Student: The target is a HEAT repeat-containing protein from Micromonospora: MQDPDPGLLATITAASSPRWSDRAKAGHDLARRAERDDIAELLLRLLLDEHDTAVTDATSHALLQRDDTHGVRLIAQAVAGANDEQLDHLYAALGQHLLPDGPTDRFITLCSQLIQDPNPTVRNGTQRLLTWIKPWAPSA
The starting binder is a nanobody: QLQLVESGGGLVQAGGSMRLSCAASRNTDGDFMGWHRQAPGKQRELVAKIFRGYTGYADSVKGRFTISRDNTKNTVYLQMNSLKVEDTAVYYCAASDRYEDEVYWGQGTQVTVSS

Predicted complex (target, then binder):
Amino acid sequence: MQDPDPGLLATITAASSPRWSDRAKAGHDLARRAERDDIAELLLRLLLDEHDTAVTDATSHALLQRDDTHGVRLIAQAVAGANDEQLDHLYAALGQHLLPDGPTDRFITLCSQLIQDPNPTVRNGTQRLLTWIKPWAPSA
Amino acid sequence: QLQLVESGGGLVQAGGSMRLSCAASRNTDGDFMGWHRQAPGKQRELVAKIFRGYTGYADSVKGRFTISRDNTKNTVYLQMNSLKVEDTAVYYCAASDRYEDEVYWGQGTQVTVSS
């Protein structure tokens, strides 16, 4: 069944636009639908945008704002597949989301739910996220 | 390979101040960096962290300690004011390396607060 939101098709189309600003806006707007498998696949491509890390930035910030496993799962997948430039941007988005008083304990709890995910790419990316963040979490 | 060298520790009276320094062998602005401490018989605990312009503190040190960074010197500082006997510990500088998936630690510097 096609989405009953009449603007969703336009947003999905924008995710493949040659203009980075259209793709960035699509990443921002599609993030709220990350639990749909077809949308999650688009969001992963936008996280790993071949041409512009501004698309990576917009998409990752929106996904982190979800504060749930759907957003974190996509970030973990992206981290597992990112080149160095994409990784810098994903790491920066994470750092900005979690500081100064961001939801570090909740983020670690969400990662704990993903460490046994059946997808090995998700498990690998989640382990990287935990390695980055755990030393900087508040003590018990 | 990232190397971290702490300095500035020593003996200080309660109520006093002290500044610790951590010189890094490369720019760490794009990584988490900060200070942990370990008192005798206790677990190592986070004291302060910095990521670019963002900072965070353990509740036990908020308002008394300030972390800062000088990127021209690749150095992170911990200004410790209103020191208490319970601040006595070995203080360790730490930095993440996102490319190596590693956390690097300094050798530690002793801070002793006497009453």
Where do they meet?

Tutor: On target helices bearing acidic D88, basic R128 and hydrophobic Y91, L99 and W132, and on a loop bearing P135 and W136. Numbering is sequential along each chain. All structures and binding outcomes here come from computation, not measurement.

Student: What do the binder swaps G34→Y in CDR1 and A94→M in CDR3 do?

Tutor: Predicted affinity falls sharply. Both small originals lie beside target W136, A94 snugly, and the variant has no reliable placement. Crowding is a plausible cause.

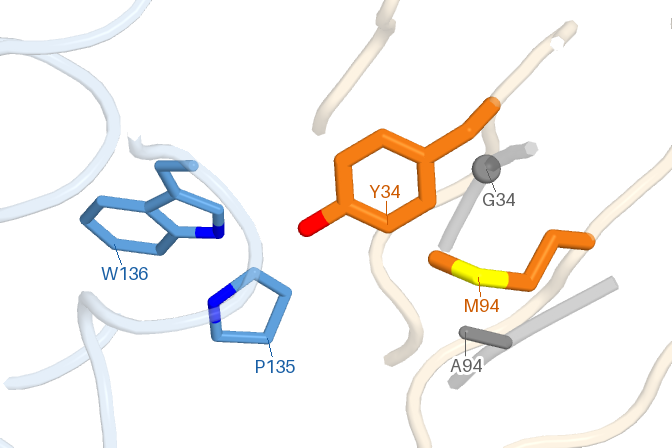
G34→Y and A94→M near target P135 and W136, with old side chains gray, new ones orange and target residues blue. Each close-up shows one of several predicted models, with close polar atoms joined by dashes; the text goes by what most predictions agree on, which may be fewer bonds.

Student: And T55→A in CDR2 with A94→R?

Tutor: Computed binding goes far down. T55 only grazed target P100, whereas A94 rested on W136, where a long, charged arginine probably fits badly. No dependable complex emerges to check that.

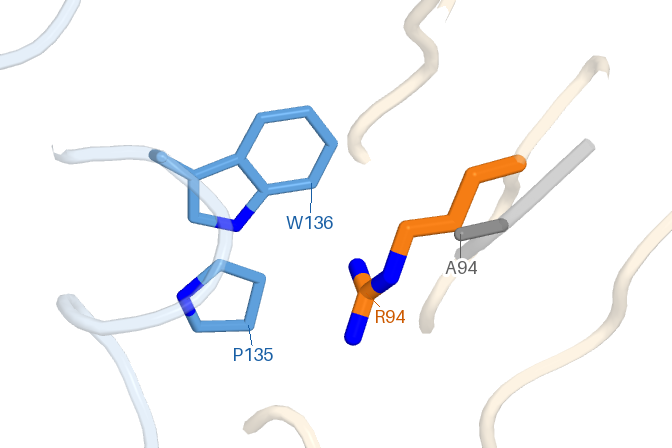
A94→R near target P135 and W136.

Student: What about R52→L in CDR2 with R98→E in CDR3?

Tutor: The predicted effect is negative. Binder position 52 stays marginal, but R98's salt bridge to target D88 gives way to two neighboring negative charges, which likely repel.

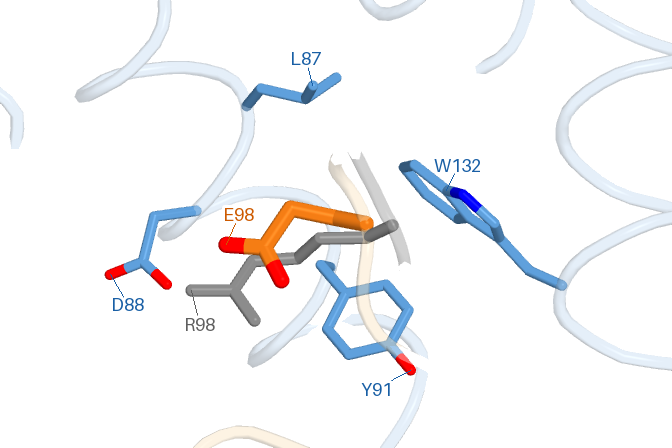
R98→E with target D88, Y91 and W132.

Student: How does F32→L in CDR1 fare?

Tutor: Predicted affinity rises, making this the incumbent, the best design so far and the base for further swaps. Leucine gives up target Y91 and G95, keeps L99 and W136, and gains W132. A smaller, branched hydrophobe may fit better against the two tryptophans.

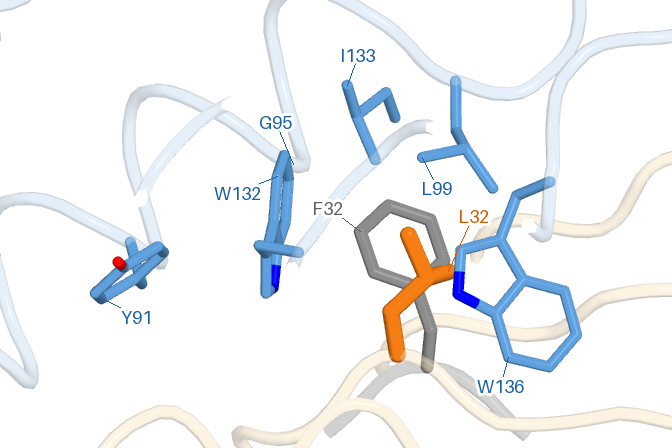
F32→L with target Y91, L99, W132 and W136.

Student: Next, F51→Y and Y54→W in CDR2, with S96→G and Y99→T in CDR3?

Tutor: That design is predicted to bind much more weakly. The new rings add contacts, but glycine loses serine's hydrogen bonds to target W132 and W136, and threonine loses tyrosine's hold on D84 and D88. The CDR3 losses seem to dominate.

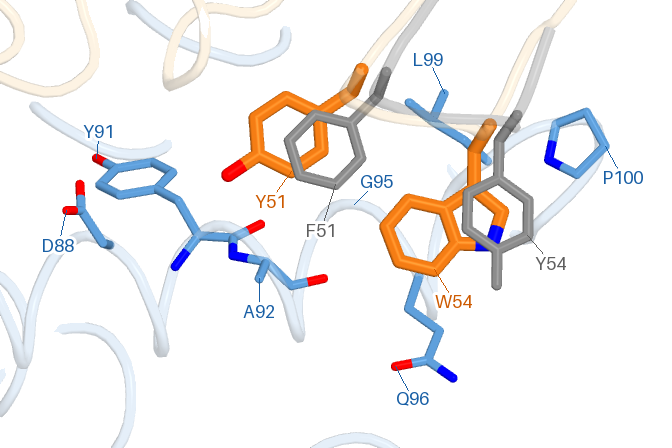
F51→Y and Y54→W with target Y91, L99 and P100.

Student: What happens with R98→Y and D101→N in CDR3?

Tutor: Computed binding goes up, and both are kept. Salt bridges to target D88 and R128 disappear, but tyrosine hydrogen-bonds to D88 and adds packing on L87 and W132, while asparagine lies against R128 and T131. A ring with a polar tip may suit this partly greasy, partly acidic patch, though the swaps' contributions aren't separated.

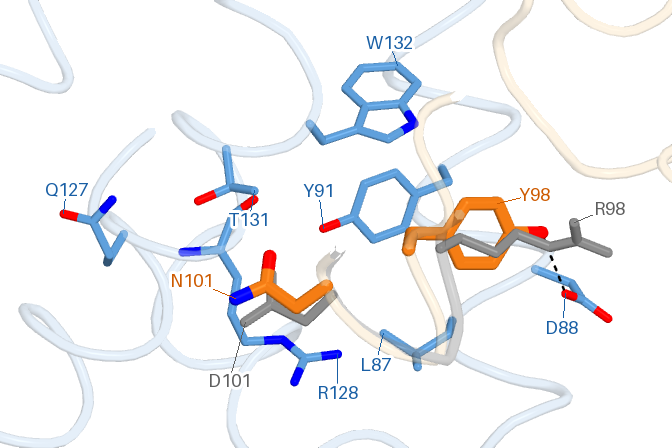
R98→Y and D101→N with target L87, D88, R128 and W132.

Student: And F51→V, Y54→V, Y98→L and N101→Q together?

Tutor: The predicted effect is strongly negative. Binder position 51 loses target Y91 and W132, position 98 loses D88 and W132, and position 101 loses T131. Removing three rings probably leaves the helices poorly covered.

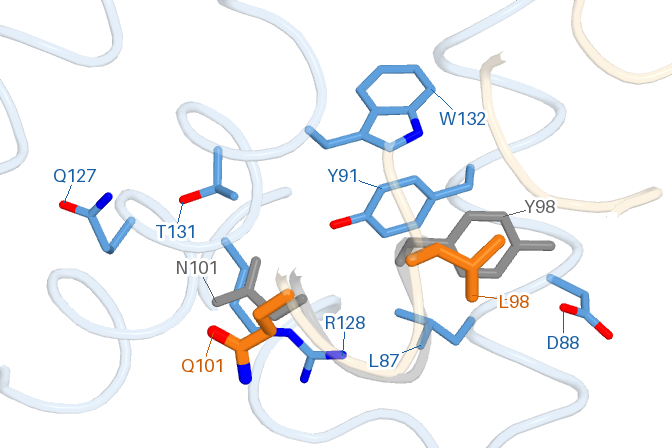
Y98→L and N101→Q with target D88, T131 and W132.

Student: What does S96→I do alone?

Tutor: Predicted affinity falls. Isoleucine nestles against target W132, P135 and W136, but cannot make serine's hydrogen bonds to W136 and the W132 backbone. Even among tryptophans, a small hydroxyl can apparently outweigh hydrophobic bulk.

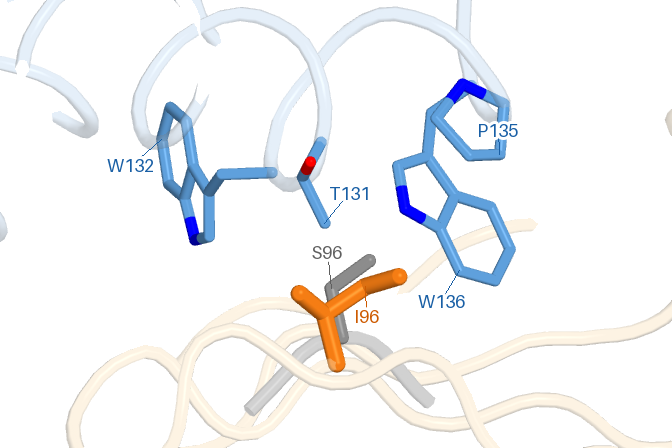
S96→I with target W132, P135 and W136.

Student: How about Y98→R with Y99→N?

Tutor: Computed binding goes down. Arginine restores the salt bridge to target D88 but loses W132, and asparagine loses tyrosine's contact with D84 and hydrogen bond to D88. Charge pairing seems insufficient compensation.

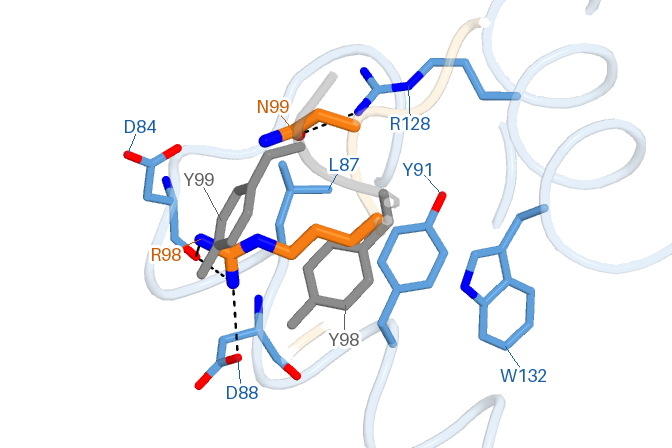
Y98→R and Y99→N with target D84, D88 and W132.

Student: And T55→I?

Tutor: Predicted affinity is about unchanged, so the incumbent stays. Either side chain merely brushes target P100, presumably too lightly to matter.

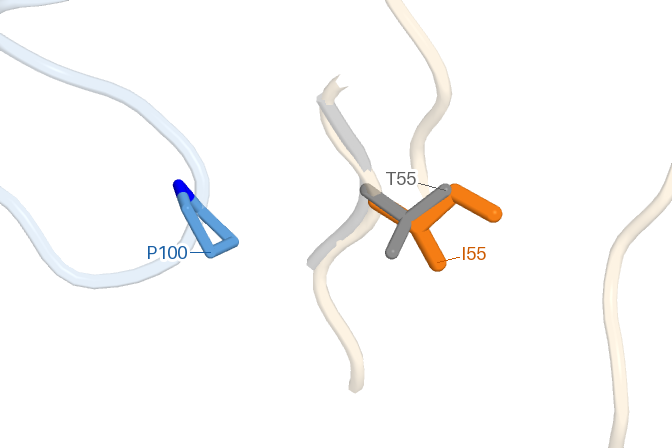
T55→I beside target P100.

Student: What comes of L32→R with G34→E?

Tutor: Computed binding drops steeply, with no trustworthy bound arrangement. Leucine lay against target W132 and W136, with glycine near W136. Burying charges there would likely be costly.

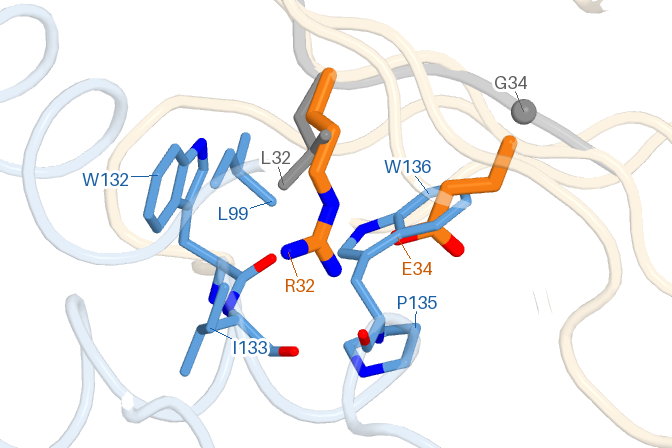
L32→R and G34→E, overlaid on the earlier design's pose, near target W132 and W136.

Student: What about Y54→W by itself?

Tutor: The predicted effect is roughly neutral, and tyrosine stays. Tryptophan keeps target G95, Q96 and L99 and adds A92 and P100, so touching more doesn't automatically help.

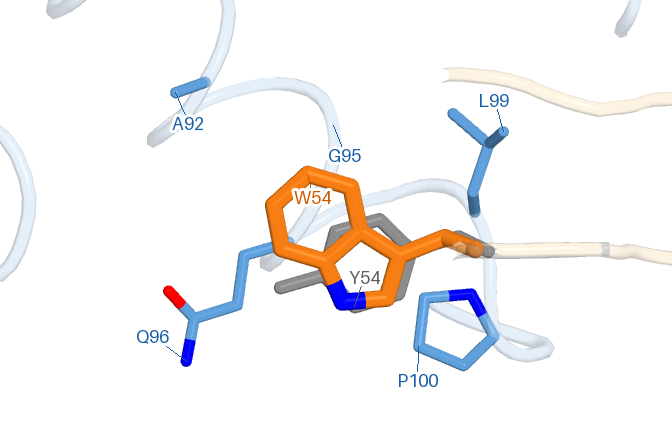
Y54→W with target A92, Q96, L99 and P100.

Student: And D29→S and G30→N in CDR1, with R52→H and Y54→W?

Tutor: This design is predicted to bind more tightly and becomes the incumbent. Binder position 29 still has no lasting contact, N30 skims target D88, histidine drops arginine's contacts with D88 and A92, and tryptophan spreads as before. Since Y54→W alone was neutral, the other swaps probably contribute, but the contacts don't show how.

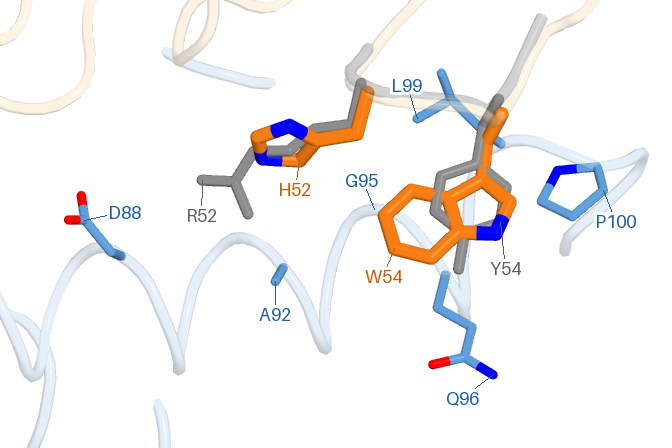
Y54→W and R52→H with target D88, A92 and P100.

Student: What follows from W54→Y with N101→D?

Tutor: Computed binding holds about level, so neither is kept. Tyrosine trades target A92 and P100 for a hydrogen bond to Q96, and aspartate regains the salt bridge to R128. These changes may be minor or may cancel.

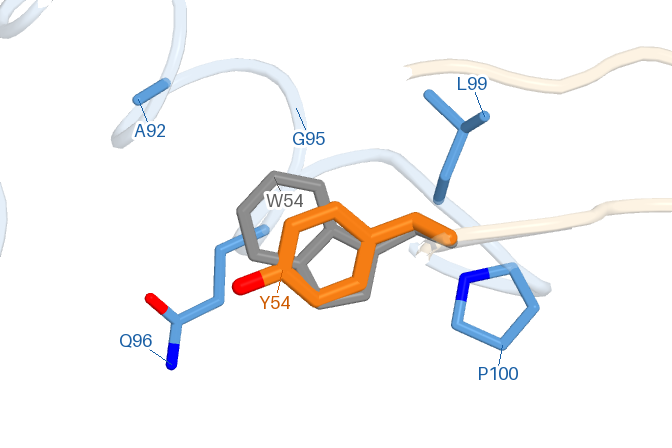
W54→Y with target A92, Q96 and P100.

Student: How about F51→V, W54→S, Y98→W and, late in CDR3, V103→Y?

Tutor: Predicted affinity falls a long way. The smaller CDR2 residues lose target Y91, A92 and P100, while binder position 103 shifts from T131 to W136. Binder positions 98 and 99 both lose their hydrogen bonds to target D88. No single swap can be blamed.

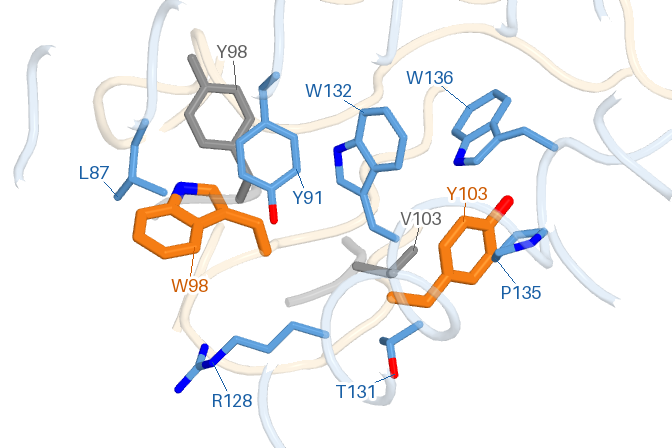
Y98→W and V103→Y with target Y91, T131, P135 and W136.

Student: And a round of N30→G, L32→F, W54→Y and N101→D?

Tutor: There is a large negative predicted effect. Phenylalanine lacks leucine's contact with target W132, and binder S96 loses its hydrogen bond there too. The latter two swaps were neutral together, which casts suspicion on the CDR1 pair.

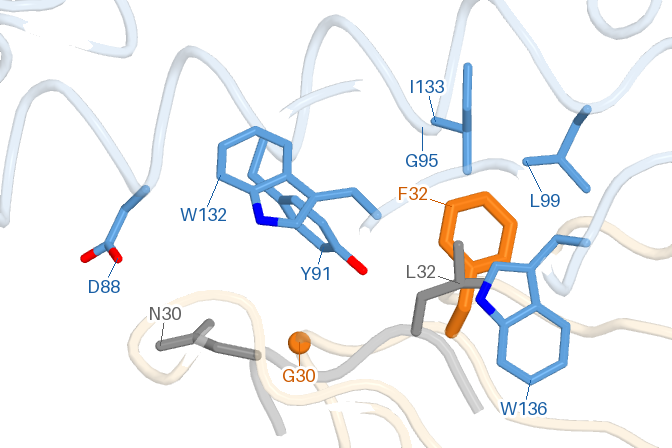
L32→F and N30→G with target D88, Y91, W132 and W136.

Student: What if L32→F comes with G34→S?

Tutor: Computed binding goes down heavily. Phenylalanine touches more of the target than leucine did, and serine hydrogen-bonds to target P135. However, binder H36 loses its packing on P135 and W136, and binder K49 its hydrogen bond to W136. The added bulk may displace that loop.

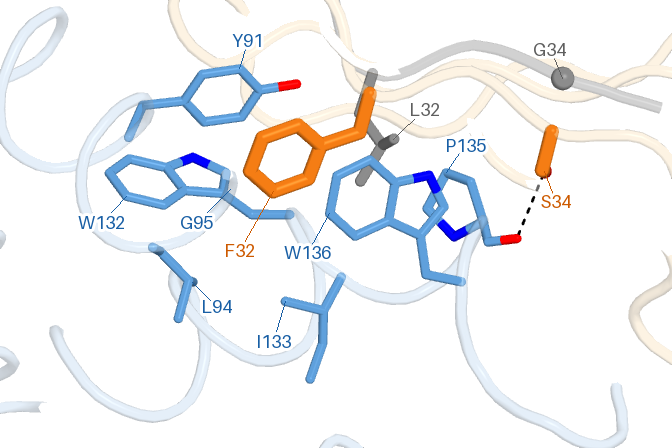
L32→F and G34→S with target Y91, P135 and W136.

Student: And K49→L in CDR2 with Y98→W?

Tutor: The variant is predicted to bind more weakly. Leucine retains lysine's packing on target L99 and W136 but loses the hydrogen bond to W136's backbone. Tryptophan loses target W132, and neither it nor binder Y99 hydrogen-bonds to D88. Those polar links probably matter.

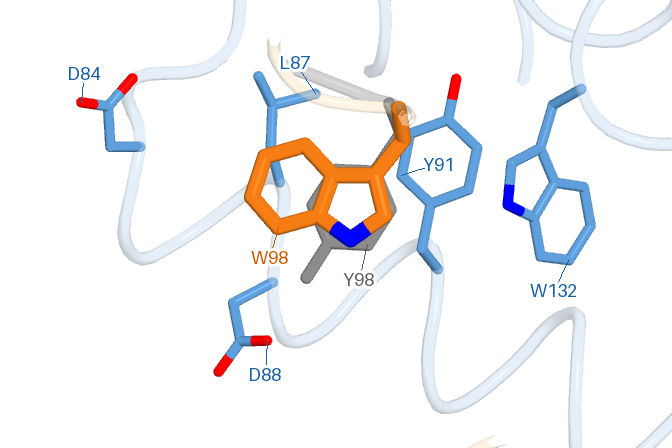
Y98→W with target L87, D88, Y91 and W132.

Student: Which design is best overall?

Tutor: The incumbent carrying D29→S, G30→N, F32→L, R52→H, Y54→W, R98→Y and D101→N. Its interface is confidently modelled, and it is predicted to bind far more tightly than the start: QLQLVESGGGLVQAGGSMRLSCAASRNTSNDLMGWHRQAPGKQRELVAKIFHGWTGYADSVKGRFTISRDNTKNTVYLQMNSLKVEDTAVYYCAASDYYENEVYWGQGTQVTVSS

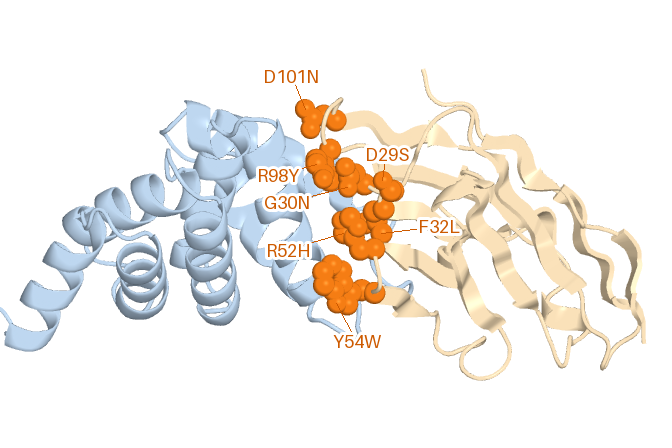
The final complex, with the target pale blue, the binder pale orange and side chains changed from the start as orange spheres.

Student: So what does this target want from a binder?

Tutor: The predictions favor a close fit around target W132, P135 and W136. On the binder, that means leucine at 32, small residues at 34 and 94, and hydrogen bonds from S96, K49 and framework H36. Along the helices, they favor binder F51, tyrosine or tryptophan at 54, and tyrosines at 98 and 99 that hydrogen-bond to target D88. Binder positions 55 and 101 appear more tolerant. They argue against bulk or charge at 34 and 94, an acid facing target D88, stripping several rings at once, and trading hydrogen bonds for extra packing.